# Interface edits in a minibinder against a barstar domain-containing protein

Target sequence: MTEHVLELDLDGVTDKAALMDRCARHLELPDWFPRNWDALADSLTGLPDGPESGPVLVVVRNWRQYAKSRPEEWEIAQEVFSSAVDLAPALSVVLALGGSS

Starting binder sequence: MKLKFEGFELIFEGKAENLALFFANKKEAIEFAKKNEKYGFKIKQIGDLIMLYRSKKEILPGIHVVEPKIYDKYLDEILEYVKKREEIAKKLQ

A model of the two together, with the target as the first chain:
């Protein structure tokens, strides 16, 4: 089984709109992706069923700026990631510490 | 749950509390688990990595917190953990 590694690089992300745009680009979501939390959760659970079906690892990097700028939104994002991995066992998420602060 | 890790405070609530922390140094992992004793971390060795985790289910945690140098150096071991997680989940279906 071939694993997909998707790098979600949040460098420079400071609000929800920027986060959603970065998710759409880095997770290769379709142009019609609705930029809201519920849609992001659904999209994440669907990643293992995409064009190259199988295990997916999403690596979230450089998230500290967003976490500091929008702590309540970051909490929601973490809940979205957690719910997605709970529903889709073929999906895993790495929160990579360090990098740009 | 609030965890202090490398001088940064991490906040996990609800399902996010079902996570794994990867260390390359067992002493550091044990010290971290002792400082956070109230959260009941368990310890497991996965190749050269030390994993602290809290899940009591047979399905292993799907969220991981890791230093960038550990991720870059040990990506293959992390991917093997991800495969094992999926295999266990299939057996429980």
């Amino acid at each position: 089984m071939t694993e997909h590694v998707l790098e979600l690089d949040l460098d420079g992300v400071t609000d929800k709109a920027a986060l959603m745009d970065r998710c759409a680009r880095h997770l290769e979501l379709p142009d019609w992706f609705p930029r809201n939390w519920d849609a992001l959760a659904d999209s994440l659970t669907g990643l293992p069923d995409g064009p190259e079906s199988g295990p997916v690892l999403v690596v979230v990097r450089n998230w500290r700026q967003y976490a500091k700028s929008r702590p309540e939104e970051w909490e929601i994002a973490q809940e979205v990631f957690s719910s997605a991995v709970d529903l889709a066992p073929a999906l895993s998420v790495v929160l990579a510490l360090g990098g740009s602060s | 749950m609030k965890l202090k890790f490398e001088g940064f405070e991490l906040i996990f609530e609800g399902k996010a509390e079902n996570l794994a922390l990867f260390f390359a140094n067992k002493k550091e992992a044990i010290e971290f688990a002792k400082k956070n004793e109230k959260y009941g971390f368990k310890i497991k060795q996965i190749g050269d990595l030390i994993m602290l985790y809290r899940s009591k289910k047979e399905i292993l945690p799907g969220i991981h917190v890791v230093e960038p140098k550990i991720y870059d150096k040990y990506l293959d071991e992390i991917l093997e953990y991800v495969k094992k997680r999926e295999e266990i989940a299939k057996k429980l279906q």

The target was a barstar (barnase inhibitor) domain-containing protein from Streptomycetaceae, possibly a single domain of it. In the starting model of the 93-residue minibinder, residues G62 to V66 paired with the target strand running from V93 to L97. On one side, the binder's second strand lay near target W63, R64 and Q78. On the other, its second helix reached target E3, L57 and the loop around P89.

All structures were predicted, and all changes in binding were computed from them rather than measured. Each candidate was built on the incumbent, the best design up to that point, and compared with it.

## The second helix and the pairing strand

P68E came out far ahead in the prediction and was carried forward. At the start of the second helix, proline had rested against target L97 and G98. Glutamate formed a salt bridge with target R61, a backbone-to-backbone hydrogen bond with L97 and a hydrogen bond to the G99 backbone. Because proline has no amide hydrogen to donate, the gain probably reflected extended strand pairing as well as complementary charge.

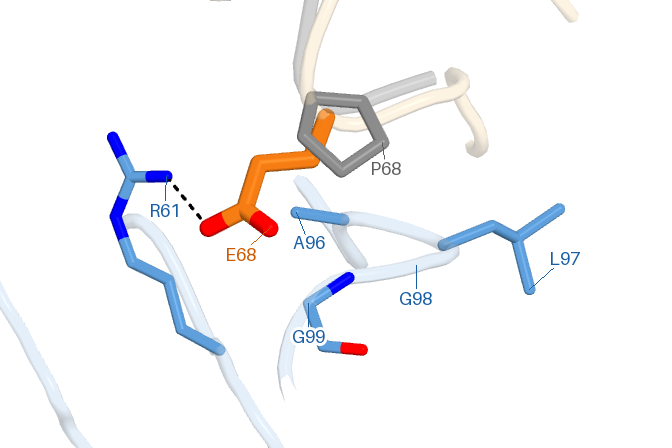
P68E near target R61, L97 and G99, with the old side chain in gray, the new one in orange and target residues in blue. In every panel, a dashed line is a polar contact in that particular model; the text follows the consensus of the predictions, so the two can differ.

R85T fell far behind the incumbent. Arginine, farther along the same helix, had hydrogen-bonded to target S92 and the backbone of target V85, P89 and L91, whereas threonine made no lasting contact. It was presumably too short to reach the carbonyls that a guanidinium group could engage.

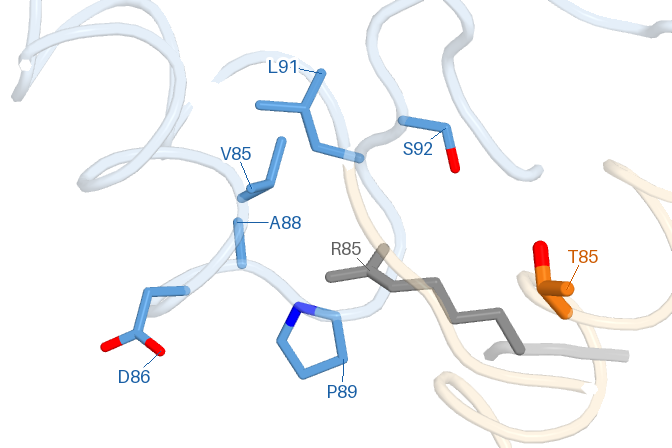
R85T beside target V85, P89, L91 and S92.

I63D also came out far behind in the prediction. Isoleucine had projected from the pairing strand against target F81 and S82. The candidate could not be placed reliably on the target, so its contacts were unknown, but burying a carboxylate beside a phenyl ring would be expected to be costly.

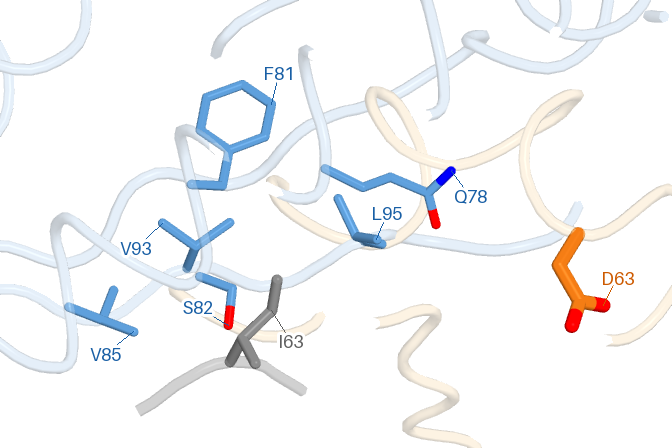
I63D laid onto the earlier design's pose, near target F81, S82, V85 and L95.

## The N-terminal strands and loop

F5V left the prediction essentially unchanged and was not kept. Both side chains reached target L97 from the binder's first strand, suggesting that this contact did not require an aromatic ring.

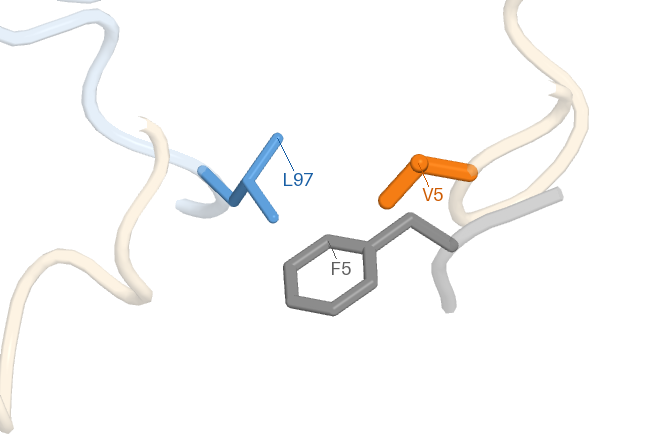
F5V next to target L97.

K15H finished level with the incumbent, which stayed in place. The loop lysine had touched target E79 and hydrogen-bonded through its backbone to S82. Histidine hydrogen-bonded to E79 and lay against E79, S82 and S83, a rearrangement that brought no predicted benefit.

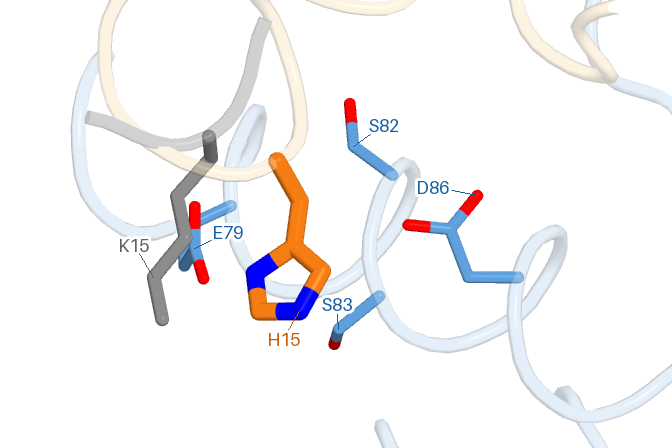
K15H near target E79, S82 and S83.

## The pairing strand and its flanks

H64W came out behind in the prediction. Tryptophan preserved the strand pairing with target V93 and L95 and the contact with V94, but lost histidine's additional hydrogen bond to the V93 backbone. That loss may have contributed, or the bulky indole may have fitted poorly.

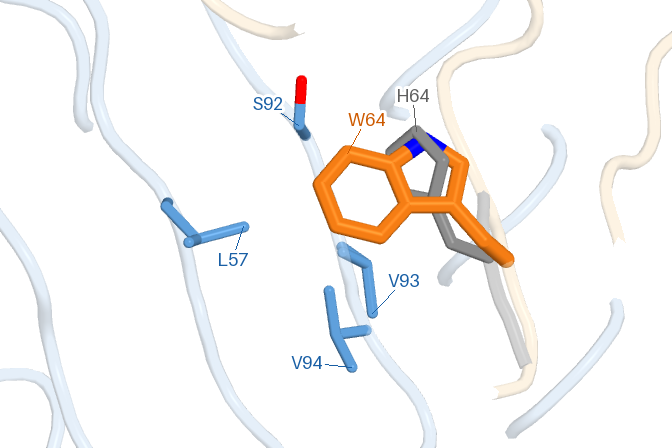
H64W beside target L57, V93 and V94.

The combined candidate L10K/F12W/E68D/A89L was on a par with the incumbent and was set aside. In the second strand, K10 gave up leucine's contact with target W63, while W12 added a hydrogen bond to target Q78. In the helix, D68 retained the salt bridge to target R61 and the backbone bond to L97 but not the bond to G99, and L89 met target P89 as alanine had. The edits may have been individually neutral or may have offset one another.

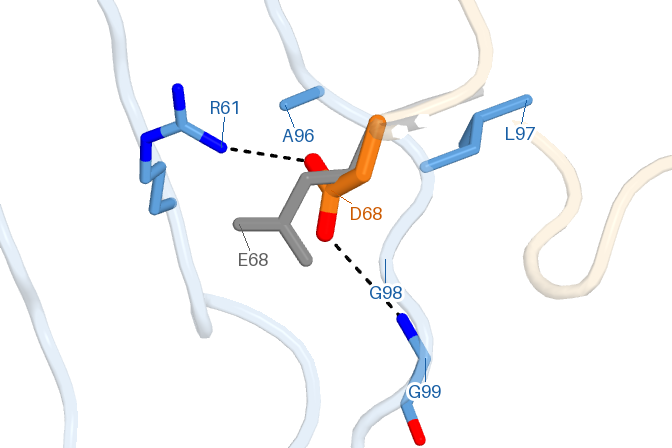
E68D near target R61, L97 and G98.

With V66F, the design dropped far behind. Valine's backbone had paired with target L95 and L97. Phenylalanine gained a contact with target V94 but lost the L95 bond, and binder R85 lost its bond to target S92. The ring plausibly pushed the paired strands out of alignment.

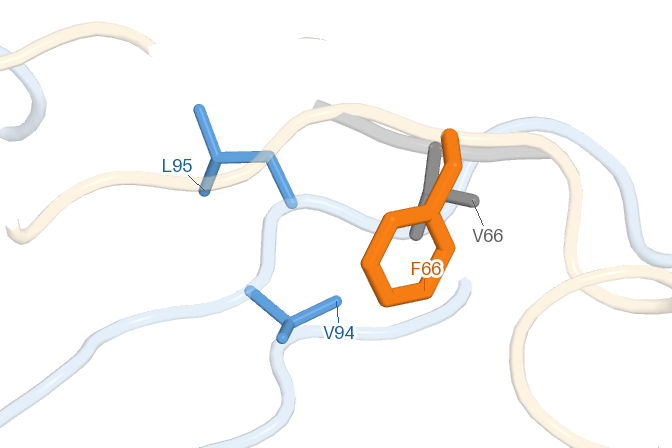
V66F next to target V94 and L95.

F8E made no appreciable difference to the prediction and was not retained. Phenylalanine in the second strand had lain against target W63 and R64, whereas glutamate left W63 and formed salt bridges with target R64 and K68. Charge pairing apparently compensated for the lost aromatic contact without surpassing it.

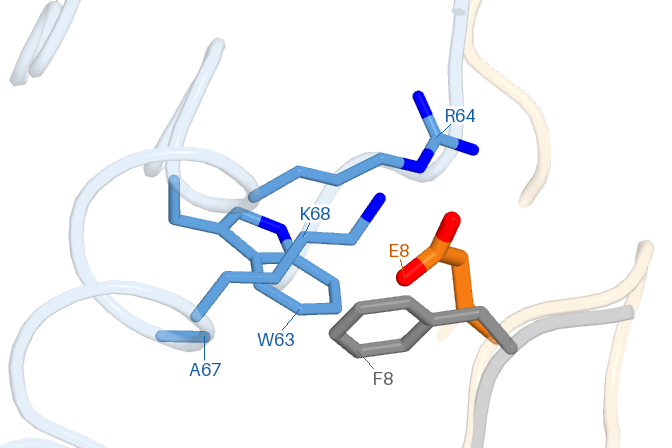
F8E near target W63, R64 and K68.

F8D/E13T/H64F/L75K came out ahead in the prediction and became the incumbent. D8 formed a salt bridge with target R64 while still touching W63. T13 removed a negative loop charge from beside target E75. F64 kept the strand pairing and the contact with target V94, though not histidine's extra hydrogen bond. In the helix, K75 only grazed target V5, much as leucine had grazed L57. Better electrostatics was a plausible explanation, but no single edit could be credited.

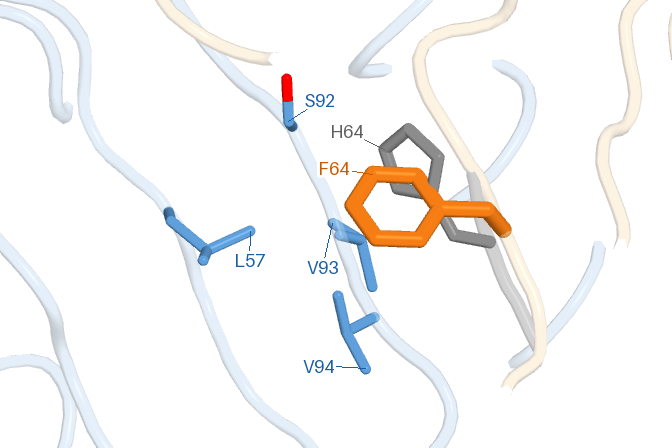
H64F beside target L57, V93 and V94.

## The edges of the interface

A16S neither gained nor lost ground, and alanine was retained. This loop residue had only brushed target S82, and serine was similarly marginal near S82 and D86, probably leaving its hydroxyl little to do.

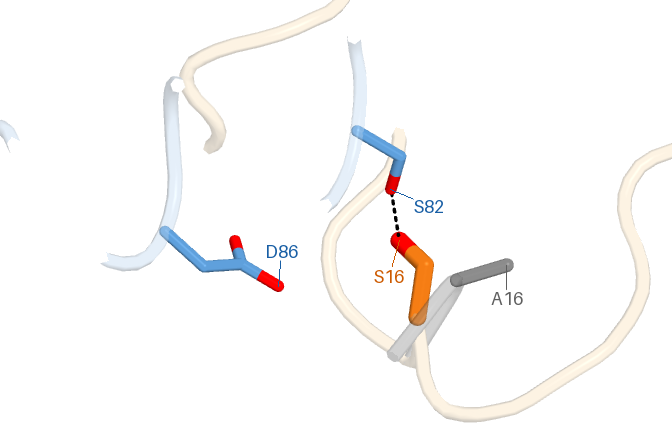
A16S near target S82 and D86.

For A89I, the prediction was about the same, and the incumbent stood. The larger helix side chain met target P89 just as alanine had. Elsewhere, binder E86 gained a contact with P89, while binder F12 and V82 lost theirs with target L95 and P55. Extra bulk here seemed to offer no net advantage.

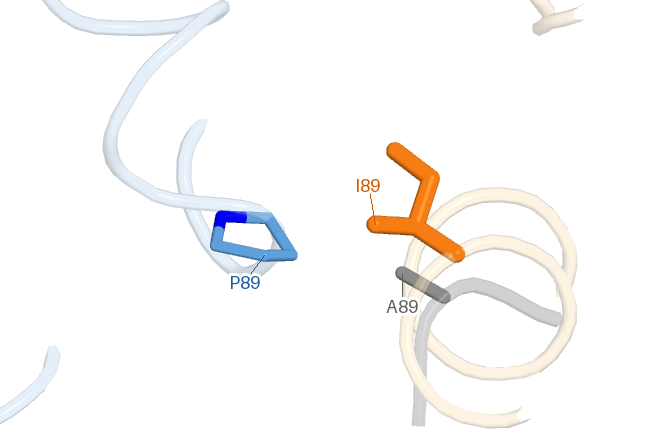
A89I next to target P89.

K15L came out level and was not adopted. In this incumbent, lysine only skimmed target D86, and leucine made no persistent contact. Nearby contacts shifted, with binder K2 gaining a salt bridge to target E75 and binder L10 leaving target W63. Together with K15H, this suggested a tolerant position.

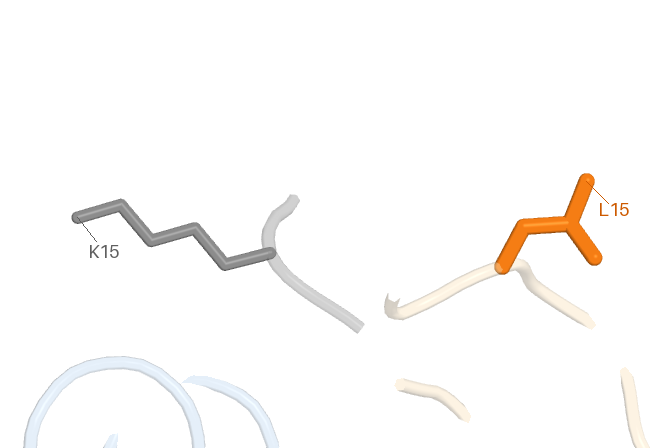
K15L with the old binder laid onto the new pose and no target residue close enough to be drawn.

F5W matched the incumbent without replacing it. Tryptophan contacted target L97, as phenylalanine and valine had, so the size of this hydrophobic side chain appeared to matter little.

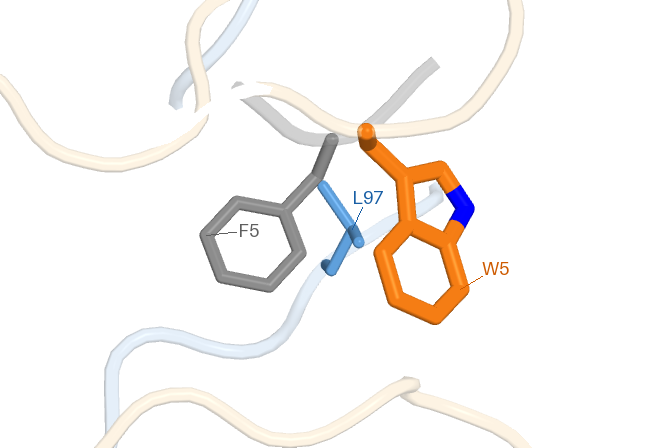
F5W beside target L97.

## The contacts around target V94, E3 and P89

F64V moved ahead in the prediction and was carried forward. Valine kept the same backbone bonds to target V93 and L95 and the same contact with V94, so the local contacts did not explain the gain. Farther away, binder T13 and K15 gained hydrogen bonds to target E75 and S82, respectively. A compact, β-branched residue may have suited the strand better, consistent with the setback from tryptophan.

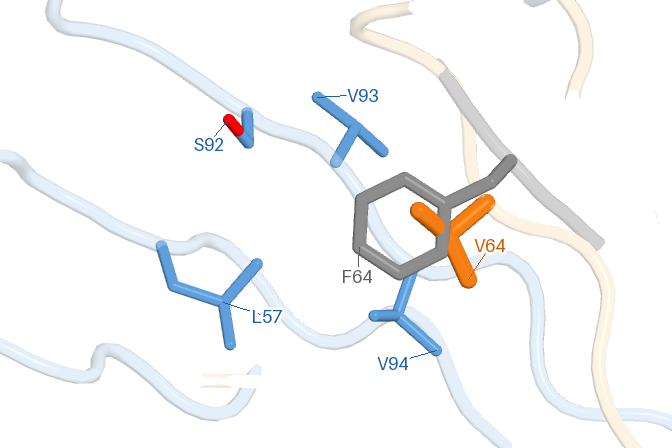
F64V near target L57, V93 and V94.

K83N ran even with the new incumbent and was not kept. The helix lysine's salt bridge to target E3 gave way to a hydrogen bond with the same residue, suggesting that a neutral polar partner sufficed.

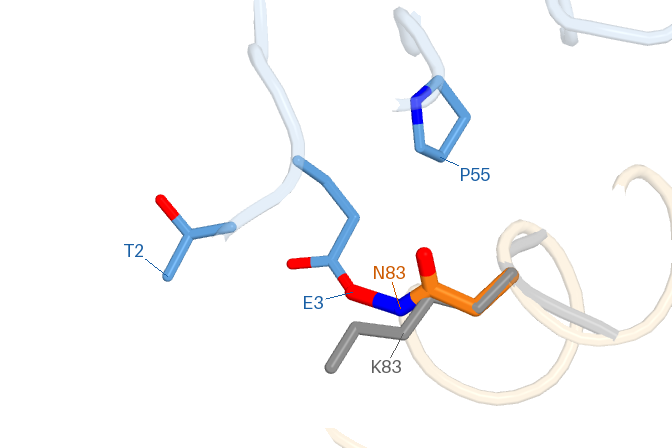
K83N beside target T2, E3 and P55.

R85L ended far behind in the prediction. Leucine lost arginine's hydrogen bonds to target V85, P89, L91 and S92 and found no stable contact of its own. A new bond from binder E86 to target S92 did not make up the difference. As with threonine, the likely deficit was a long side chain tipped with hydrogen-bond donors.

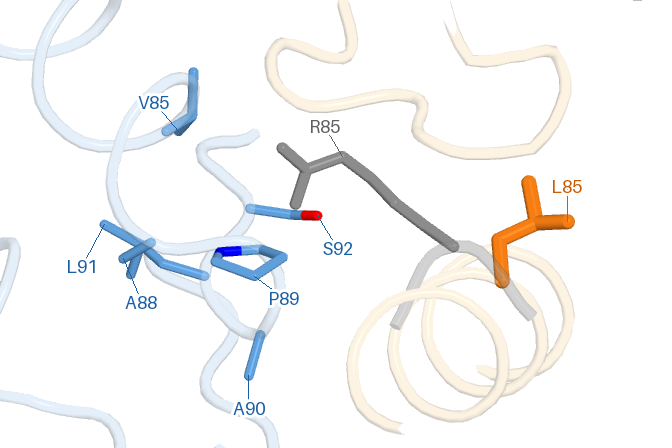
R85L near target V85, P89, L91 and S92.

## The whole interface

The best design carried F8D/E13T/H64V/P68E/L75K and came out far ahead of the start, with a confidently predicted interface.

Final binder sequence: MKLKFEGDELIFTGKAENLALFFANKKEAIEFAKKNEKYGFKIKQIGDLIMLYRSKKEILPGIVVVEEKIYDKYKDEILEYVKKREEIAKKLQ

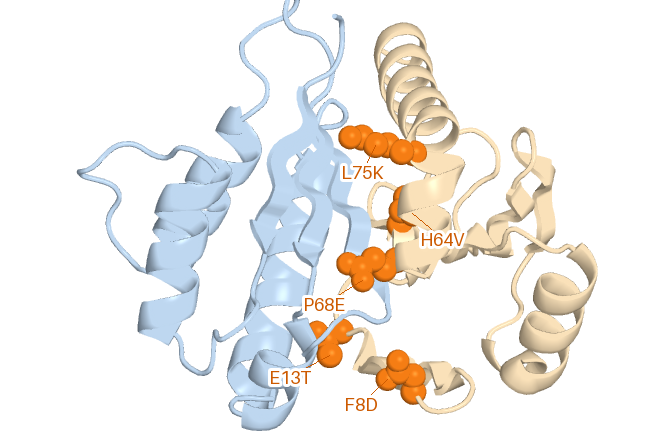
The final complex, with the target in pale blue, the binder in pale orange and side chains that differ from the start as orange spheres.

The predictions favored a binder strand paired with target V93 to L97, carrying hydrophobic isoleucine at position 63 and compact valines at 64 and 66. In the helix, they favored an acidic residue at 68, able to pair with target R61 and bond through its backbone to L97, and arginine at 85 to engage the backbone around target P89.

Binder positions 5, 8, 15, 16, 83 and 89 tolerated the substitutions tried. Removing the acid near target E75 may have helped, although it was never tested alone. The changes to avoid, according to the predictions, were aspartate at binder position 63, large aromatic rings at 64 or 66, proline at 68 and loss of the arginine at 85.